Target: nucleotidyltransferase domain-containing protein from Thermoprotei.

Target sequence: MARRVEGYGKAFEELTRELCASGLVEEAYLVGSRARGDWTTSSDFDLVVVIADDADPIDVATRVRLMRRESIPLDAVVLRRSELGDPVYAEMMRYAKRVC

Starting nanobody, numbered sequentially along the chain: DVQLVESGGGLVNPGGSLRLSCAASGRTFSTNTMGWFRQAPGKEREFVVAISKSGSTIDAVSLEGRFTISRDNAKNTVYLQINSLRPEDTAVYYCASGLLRFIGSHVQVGSDSYWGQGTLVTVSS

Co-folded model of the target and the binder:
Amino acid sequence: MARRVEGYGKAFEELTRELCASGLVEEAYLVGSRARGDWTTSSDFDLVVVIADDADPIDVATRVRLMRRESIPLDAVVLRRSELGDPVYAEMMRYAKRVC
Amino acid sequence: DVQLVESGGGLVNPGGSLRLSCAASGRTFSTNTMGWFRQAPGKEREFVVAISKSGSTIDAVSLEGRFTISRDNAKNTVYLQINSLRPEDTAVYYCASGLLRFIGSHVQVGSDSYWGQGTLVTVSS
């Protein structure tokens, strides 16, 4: 249990490294409690992936599914650049930590 | 602003096939991911399959490829072909349009999006 939880951070960093190097995404952000610093061991890694408006979000989601090496607790949202401006995401992005 | 109307449900025999339709209207059809979910009696709604504007698809692995989604952009319509029907496929099938999310190892479409009213598929025993 403890060993698996300790390893999740490394697995998340490896996934984001691959995603950021893939050419599929314009930006990616860690959000939620892990970005704010008030997370617990049960907290998800919350990821916002920003793609070009003309990109296909299913291609990105499929690639992320294939990139996963472990069952990290990941909650990801794929947004087109133009969708990121919707005020519904403003609070989520306030503490966002850019990972690429 | 988006309206989704499912049709094509009905009573079918085990081993049979059925094609569901989802007619969409409104300003988000041509830019959004479309998908199918289902809810069996007493169970939570579950993801079946989704398709993007360009035709890329993603499905729930547990359904063993028996469910095929397709899209006709000229008709603003998404289809679900269900083959080799089993009694456990009995459910209300919902069409949805929305942002693609994935949680853990599964994909979800439309948790914060538009839903149709559903169409009932019943597979007799």
């Amino acid at each position: 249990m403890a060993r698996r939880v300790e390893g999740y951070g490394k697995a998340f960093e490896e996934l984001t490294r691959e995603l950021c190097a893939s050419g599929l995404v314009e930006e990616a952000y860690l959000v939620g409690s892990r970005a704010r610093g008030d997370w617990t061991t049960s907290s998800d890694f919350d990821l916002v992936v920003v793609i070009a408006d003309d990109a296909d979000p299913i291609d990105v989601a499929t690639r992320v599914r294939l990139m996963r090496r472990e069952s990290i607790p990941l909650d990801a949202v794929v947004l087109r650049r133009s969708e990121l401006g919707d005020p519904v995401y403003a609070e989520m992005m306030r503490y966002a930590k850019r990972v690429c | 602003d988006v309206q989704l109307v499912e049709s094509g449900g009905g009573l079918v025999n085990p081993g049979g096939s059925l094609r569901l339709s989802c007619a969409a209207s409104g300003r988000t059809f041509s830019t959004n991911t479309m998908g199918w979910f289902r809810q069996a009696p007493g169970k939570e709604r579950e993801f079946v399959v989704a398709i993007s504007k360009s035709g890329s698809t993603i499905d729930a692995v547990s359904l063993e490829g028996r469910f095929t989604i397709s899209r006709d952009n000229a008709k603003n319509t998404v289809y679900l072909q269900i083959n080799s029907l089993r009694p456990e496929d009995t459910a209300v099938y919902y069409c949805a349009s929305g942002l693609l999310r994935f949680i853990g190892s599964h994909v979800q479409v439309g948790s914060d999006s538009y839903w149709g009213q559903g169409t009932l598929v019943t597979v007799s025993s």

All structures and effects on binding described here come from computation rather than experiment.

## Mutant 1

Q: Is the binder mutation S52W predicted to be a help, a hindrance, or neither for binding the target?

A: A hindrance. S52, in CDR2, hydrogen-bonds to target D56 and rests against target I58. With tryptophan, the complex cannot be modelled reliably. The large ring probably crowds a site suited to a small hydroxyl group. The starting design remains the running best.

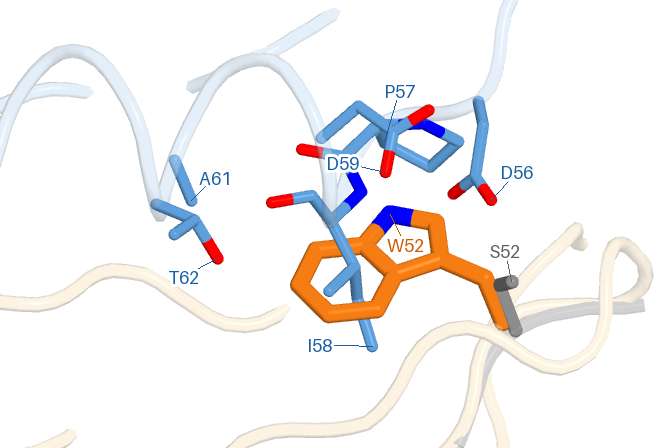
S52W overlaid on the earlier pose near target D56, I58 and D59, with the old side chain gray, the new one orange and target residues blue. Dashes in these pictures mark polar contacts in a single prediction; the text follows the consensus of the predictions, so the two can differ.

## Mutant 2

Q: Do L99F, L100I, F102L and I103F together hurt or help predicted binding?

A: They hurt, and are dropped. In the binder's CDR3, L99 touches target L79, L100 touches target I58, and I103 touches target D75. F102 lies against target V64 and A76, pairing backbones with A76. The mutant's placement is uncertain. All four positions stay hydrophobic, so shape probably matters, though no single mutation can be blamed.

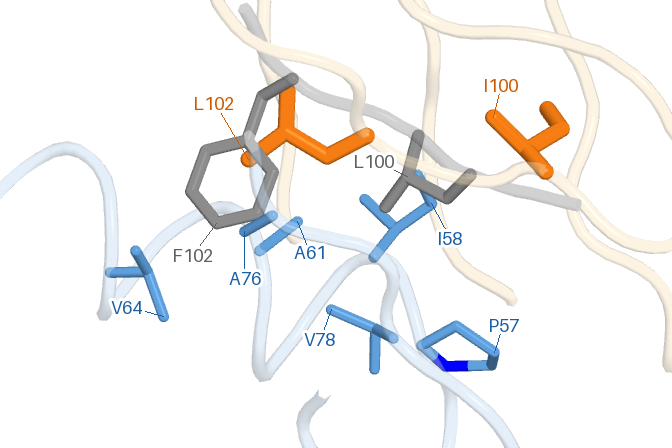
F102L and L100I, with target P57, I58, A61, V64, A76 and V78.

## Mutant 3

Q: Which is predicted to bind more tightly, the S56R mutant or the running best?

A: The S56R mutant, which becomes the running best. In CDR2, serine hydrogen-bonds to target D56 and D59 and touches target I58. Arginine lies along these same residues and forms a salt bridge with D59. A long, positive side chain appears to suit this acidic patch at the start of a target helix.

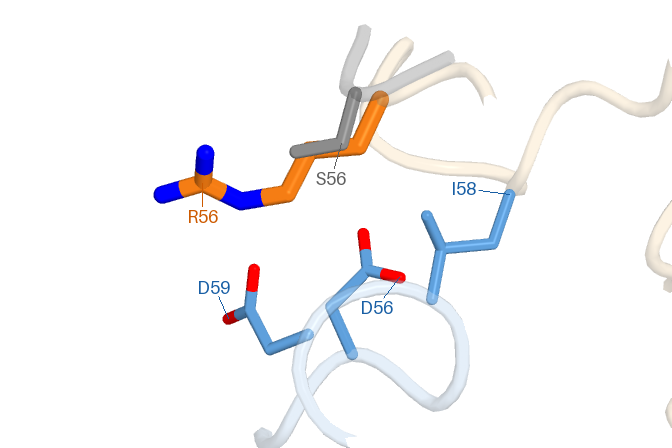
S56R, with target D56, I58 and D59.

## Mutant 4

Q: What is the predicted verdict on G110L: a help, a hindrance, or neither?

A: A large hindrance, so glycine stays. G110, in CDR3, makes no consistent contact with the target, and the mutant has no dependable binding position. Contacts do not explain the loss. Leucine allows fewer backbone shapes than glycine and might disturb the loop in this particular design.

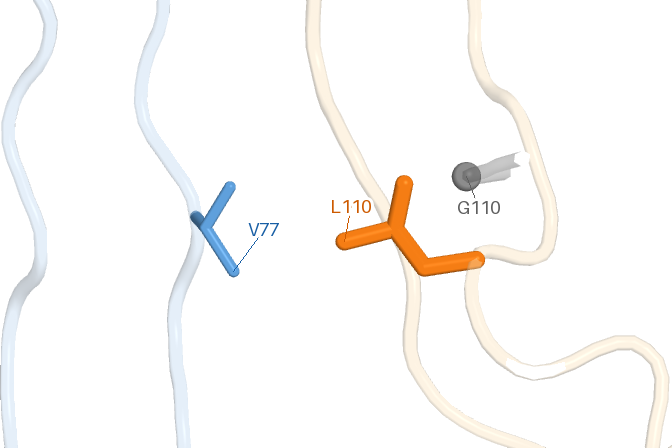
G110L, with target V77.

## Mutant 5

Q: Is A50G expected to hurt or help binding?

A: To hurt, badly, and alanine is kept. A50, in CDR2, only grazes target I58, yet removing its methyl group leaves the binding arrangement unresolved. So light a contact hardly accounts for this. Alanine may also support the binder's own structure beneath the interface.

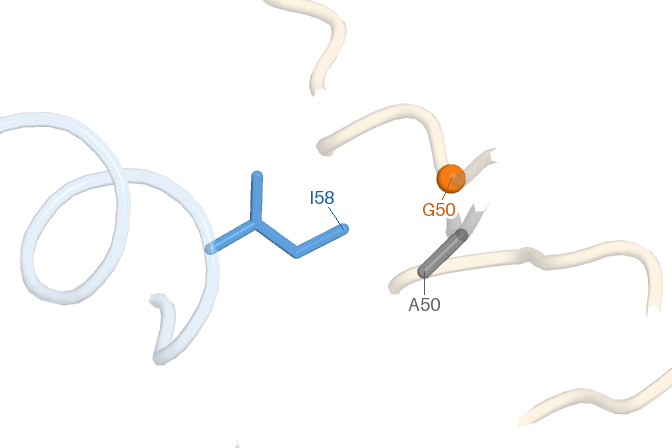
A50G, with target I58.

## Mutant 6

Q: Between the I58V mutant and the running best, which has the tighter predicted binding?

A: The running best, by a wide margin, so it stands. The binder's I58, in CDR2, presses against the target helix at I58, A61 and R65. With valine, no reliable complex emerges. Being one carbon shorter, valine may leave a gap where isoleucine fits closely.

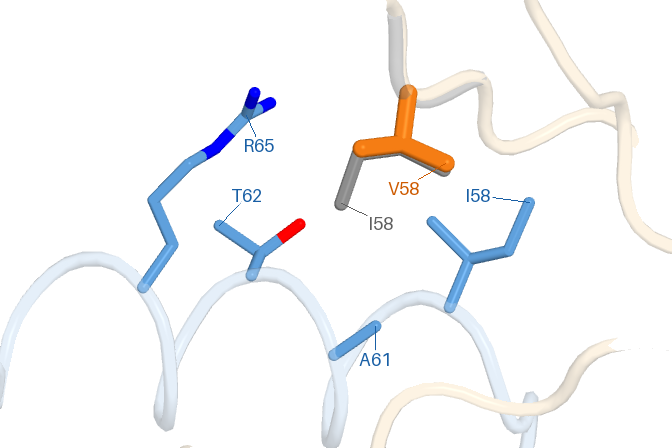
Binder I58V overlaid on the earlier pose, with target I58, A61, T62 and R65.

## Mutant 7

Q: Would F102W be a help, a hindrance, or neither for predicted binding?

A: A major hindrance, and it is discarded. F102, in CDR3, sits between a target helix (V60, A61, V64) and strand (L74, A76), and its backbone hydrogen-bonds to that of A76. The tryptophan mutant cannot be placed with confidence. Its double ring is probably too bulky for this hydrophobic pocket.

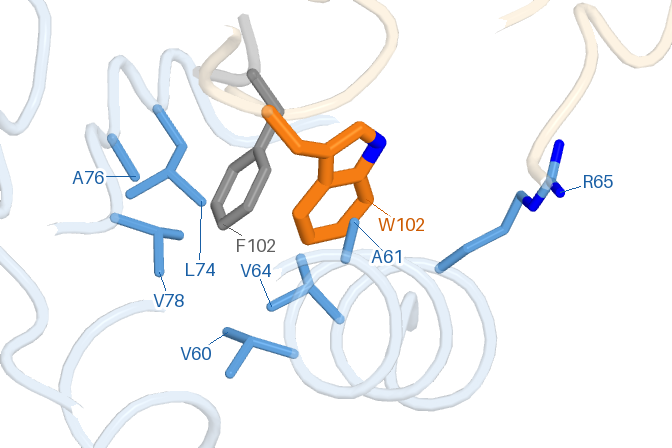
F102W overlaid on the earlier pose, with target V60, A61, V64, L74 and A76.

## Mutant 8

Q: Taken together, do R56M, L99K, S105L and D112R hurt or help modelled binding?

A: They hurt greatly, and none is kept. The binder's R56 forms the salt bridge with target D59. In CDR3, L99 lies against target V77, L79 and Y89, S105 touches target R68, and D112 has no lasting contact. The mutant's position on the target is uncertain. Losing the salt bridge and putting a charge on a hydrophobic surface are both plausible causes, but they cannot be separated here.

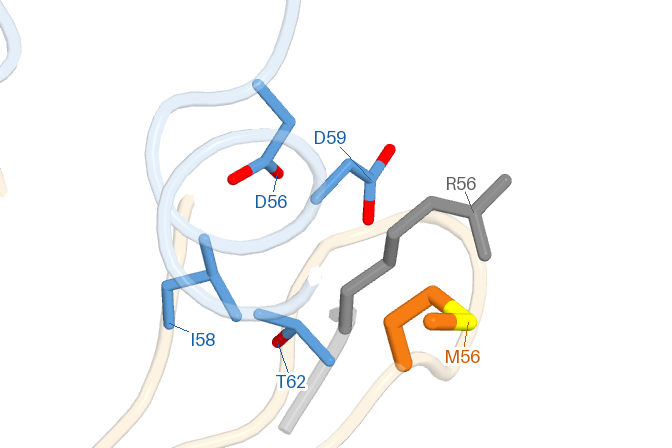
R56M, with target D56, I58, D59 and T62.

## Mutant 9

Q: Compared with the running best, is the F102V mutant predicted to bind more or less tightly?

A: Less tightly, so phenylalanine stays. The binder adopts a different pose. Where F102 fills the pocket around target V64 and pairs backbones with target A76, V102 touches target I58, A61 and V78 and pairs with V78 instead. Valine may be too short to anchor CDR3 at its original place along the strand.

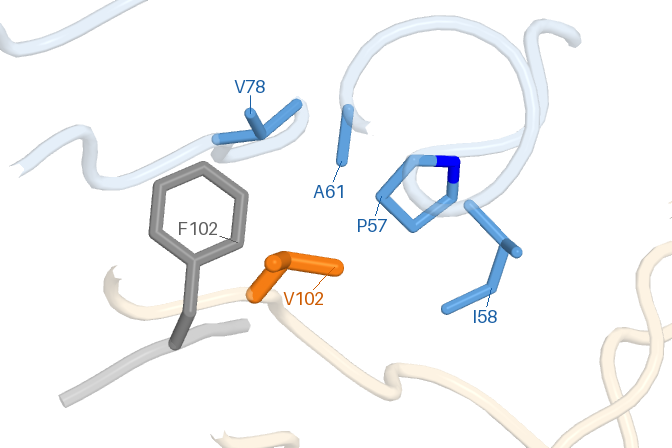
F102V, with the old binder overlaid on the new pose, near target P57, I58, A61 and V78.

## Mutant 10

Q: Does the prediction make S54D a help, a hindrance, or neither?

A: A severe hindrance, and it is set aside. S54, in CDR2, hydrogen-bonds to target D56. With aspartate, the modelled complex is unreliable. The likely reason is repulsion between the new negative charge and the target loop carrying D54 and D56.

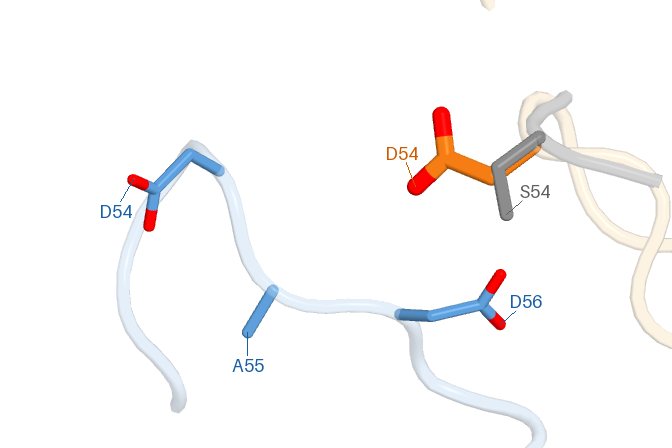
S54D overlaid on the earlier pose, with target D54, A55 and D56.

## Mutant 11

Q: Are K53R, F102M, I103L and S105G, as a set, predicted to hurt or help binding?

A: To help, and all four enter the running best. In CDR2, R53 remains near the like-charged target R80, as lysine was, but now rests against it and hydrogen-bonds to the backbone of target D53. In CDR3, M102 keeps the backbone bond to target A76 and contact with target A61, V64 and A76, though not V60 or L74. L103 touches target D75, as isoleucine did. Position 105 trades contact with target R68 for a faint brush with target E70.

The new hydrogen bond may contribute, and flexible methionine seems to fit the pocket, but no mutation can be credited alone.

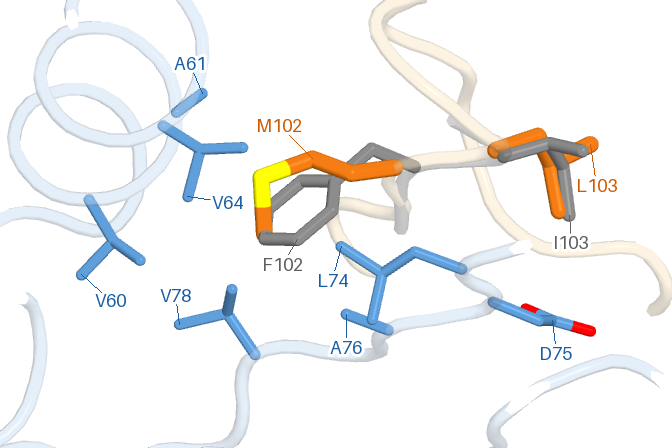
F102M and I103L, with target A61, V64, L74, D75 and A76.

## Mutant 12

Q: Which should bind more tightly by prediction, the mutant with S54H and R56K or the running best?

A: The mutant, and both mutations carry forward. H54 gives up serine's hydrogen bond to target D56 and only skims target D54, A55 and D56. K56 preserves arginine's contacts with target D56, I58 and D59, including the salt bridge with D59. These contacts do not explain the gain, but they suggest that the hydrogen bond from binder position 54 is dispensable.

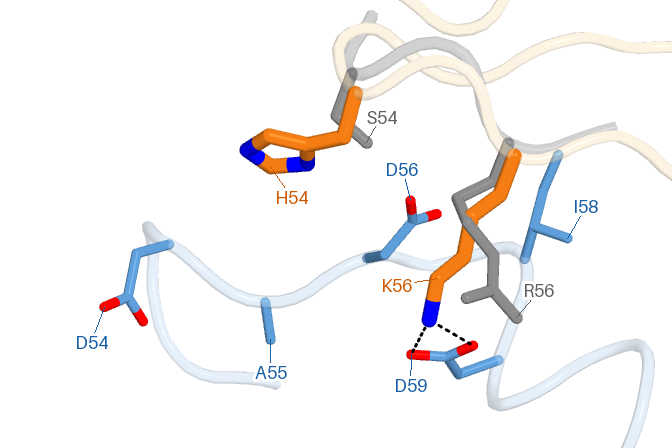
R56K and S54H, with target D54, A55, D56, I58 and D59.

## Mutant 13

Q: For predicted binding, is K56N a help, a hindrance, or neither?

A: A large hindrance, so lysine stays. K56 stretches across target D56 and I58 and forms its salt bridge with target D59, whereas the asparagine mutant has no clear placement. Asparagine is shorter and neutral. Together with the earlier gain from serine to arginine, this suggests that positive charge and reach matter here.

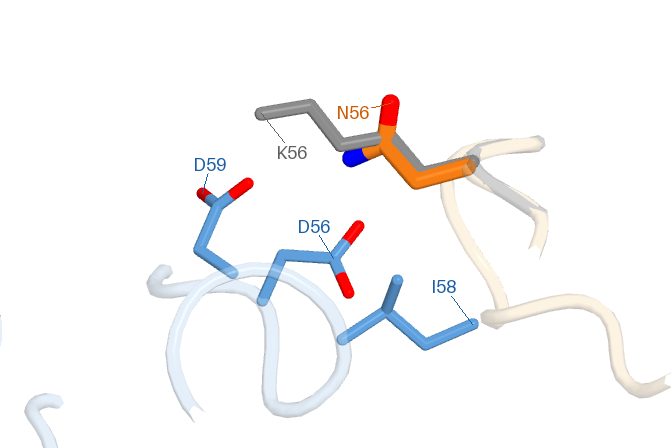
K56N overlaid on the earlier pose, with target D56, I58 and D59.

## Mutant 14

Q: On the current running best, does G110L hurt or help predicted binding?

A: It helps, and is carried forward. Neither glycine nor leucine at this CDR3 position keeps a regular hold on the target, so contacts offer no explanation. The same mutation was strongly unfavorable in mutant 4, before the changes from mutants 11 and 12. Its effect may be indirect, through loop shape, and depend on the surrounding sequence.

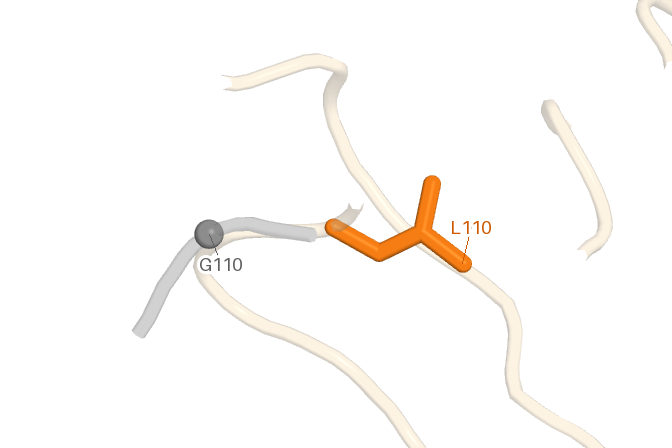
G110L, with no target residue close enough to be drawn.

## Mutant 15

Q: Which has the tighter modelled binding, the I58W mutant or the running best?

A: The running best, by far, and it stays unchanged. The binder's I58 still lies against target I58, A61 and R65, while tryptophan yields no trustworthy complex. With both a smaller and a larger residue faring much worse, this spot on the helix seems to need a close match in size.

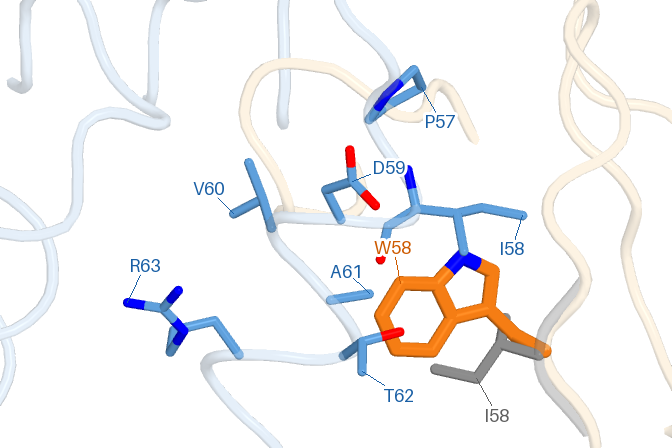
Binder I58W overlaid on the earlier pose, with target I58, D59, A61 and T62.

## Mutant 16

Q: Is the combination of H54S, K56S, L100F and L103I predicted to be a help, a hindrance, or neither?

A: A major hindrance, and it is dropped. The pose shifts. Both serines hydrogen-bond to target D59, but the salt bridge from position 56 is gone. L100 sat against target P57, I58 and A61 and paired backbones with target V78, whereas F100 only grazes P57 and I58. Position 103 moves from target D75 to V77.

Elsewhere, binder S52 and R53 lose their hydrogen bonds to target D56 and D53. Binder T33 gains one to target D56, and binder A50 and S52 settle against target I58 and D56, respectively. These gains apparently fail to compensate. Three mutations restore starting residues, which casts suspicion on L100F without isolating it.

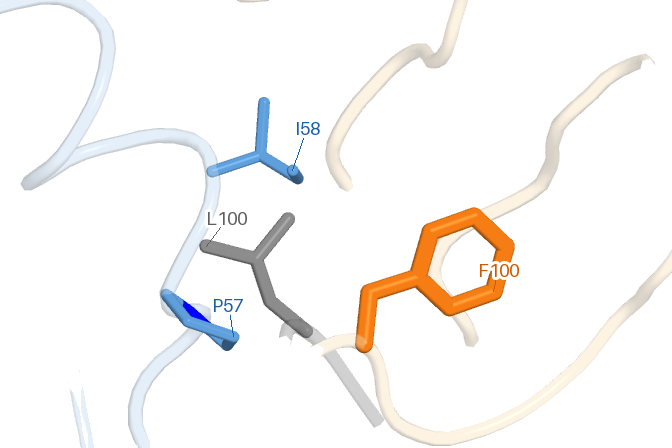
L100F, with the old binder overlaid on the new pose, near target P57 and I58.

## The overall best

Mutant 14 is the best design, with a confidently modelled interface and far better predicted binding than the start. It carries K53R, S54H, S56K, F102M, I103L, S105G and G110L.

Final sequence: DVQLVESGGGLVNPGGSLRLSCAASGRTFSTNTMGWFRQAPGKEREFVVAISRHGKTIDAVSLEGRFTISRDNAKNTVYLQINSLRPEDTAVYYCASGLLRMLGGHVQVLSDSYWGQGTLVTVSS

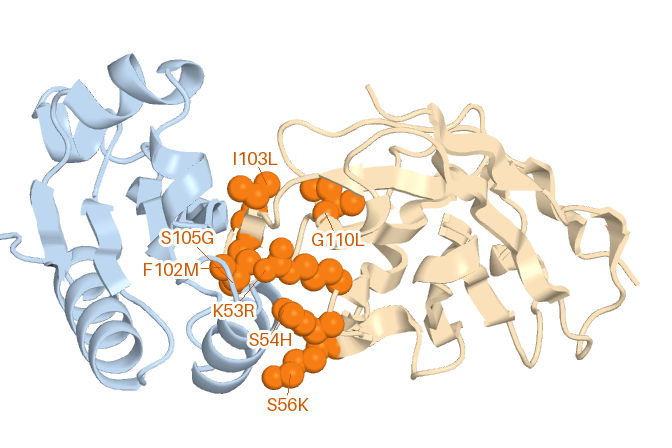
The final complex, with the target pale blue, the binder pale orange and side chains that differ from the start as orange spheres.

## What this target wants

The predictions favor a CDR3 that runs along the target strand, with binder L100, M102 and G104 pairing backbones with target V78, A76 and L74. Hydrophobic side chains accompany this pairing: L99 against target V77 and L79, L100 against the target helix, and methionine or phenylalanine at 102 between helix and strand. Binder R101 adds a salt bridge with target D75.

In CDR2, they favor lysine or arginine at 56 to meet target D59, a small serine at 52 to bond with target D56, and isoleucine at 58 against the helix, beside binder D59 and its salt bridge with target R65. R53 and H54 belong to favorable combinations but were never tested alone, and L110 helps only in the later sequence.

The predictions disfavor tryptophan at binder positions 52, 58 and 102, smaller residues at 50 and 58, valine at 102, a negative charge at 54, and loss of the positive charge at 56.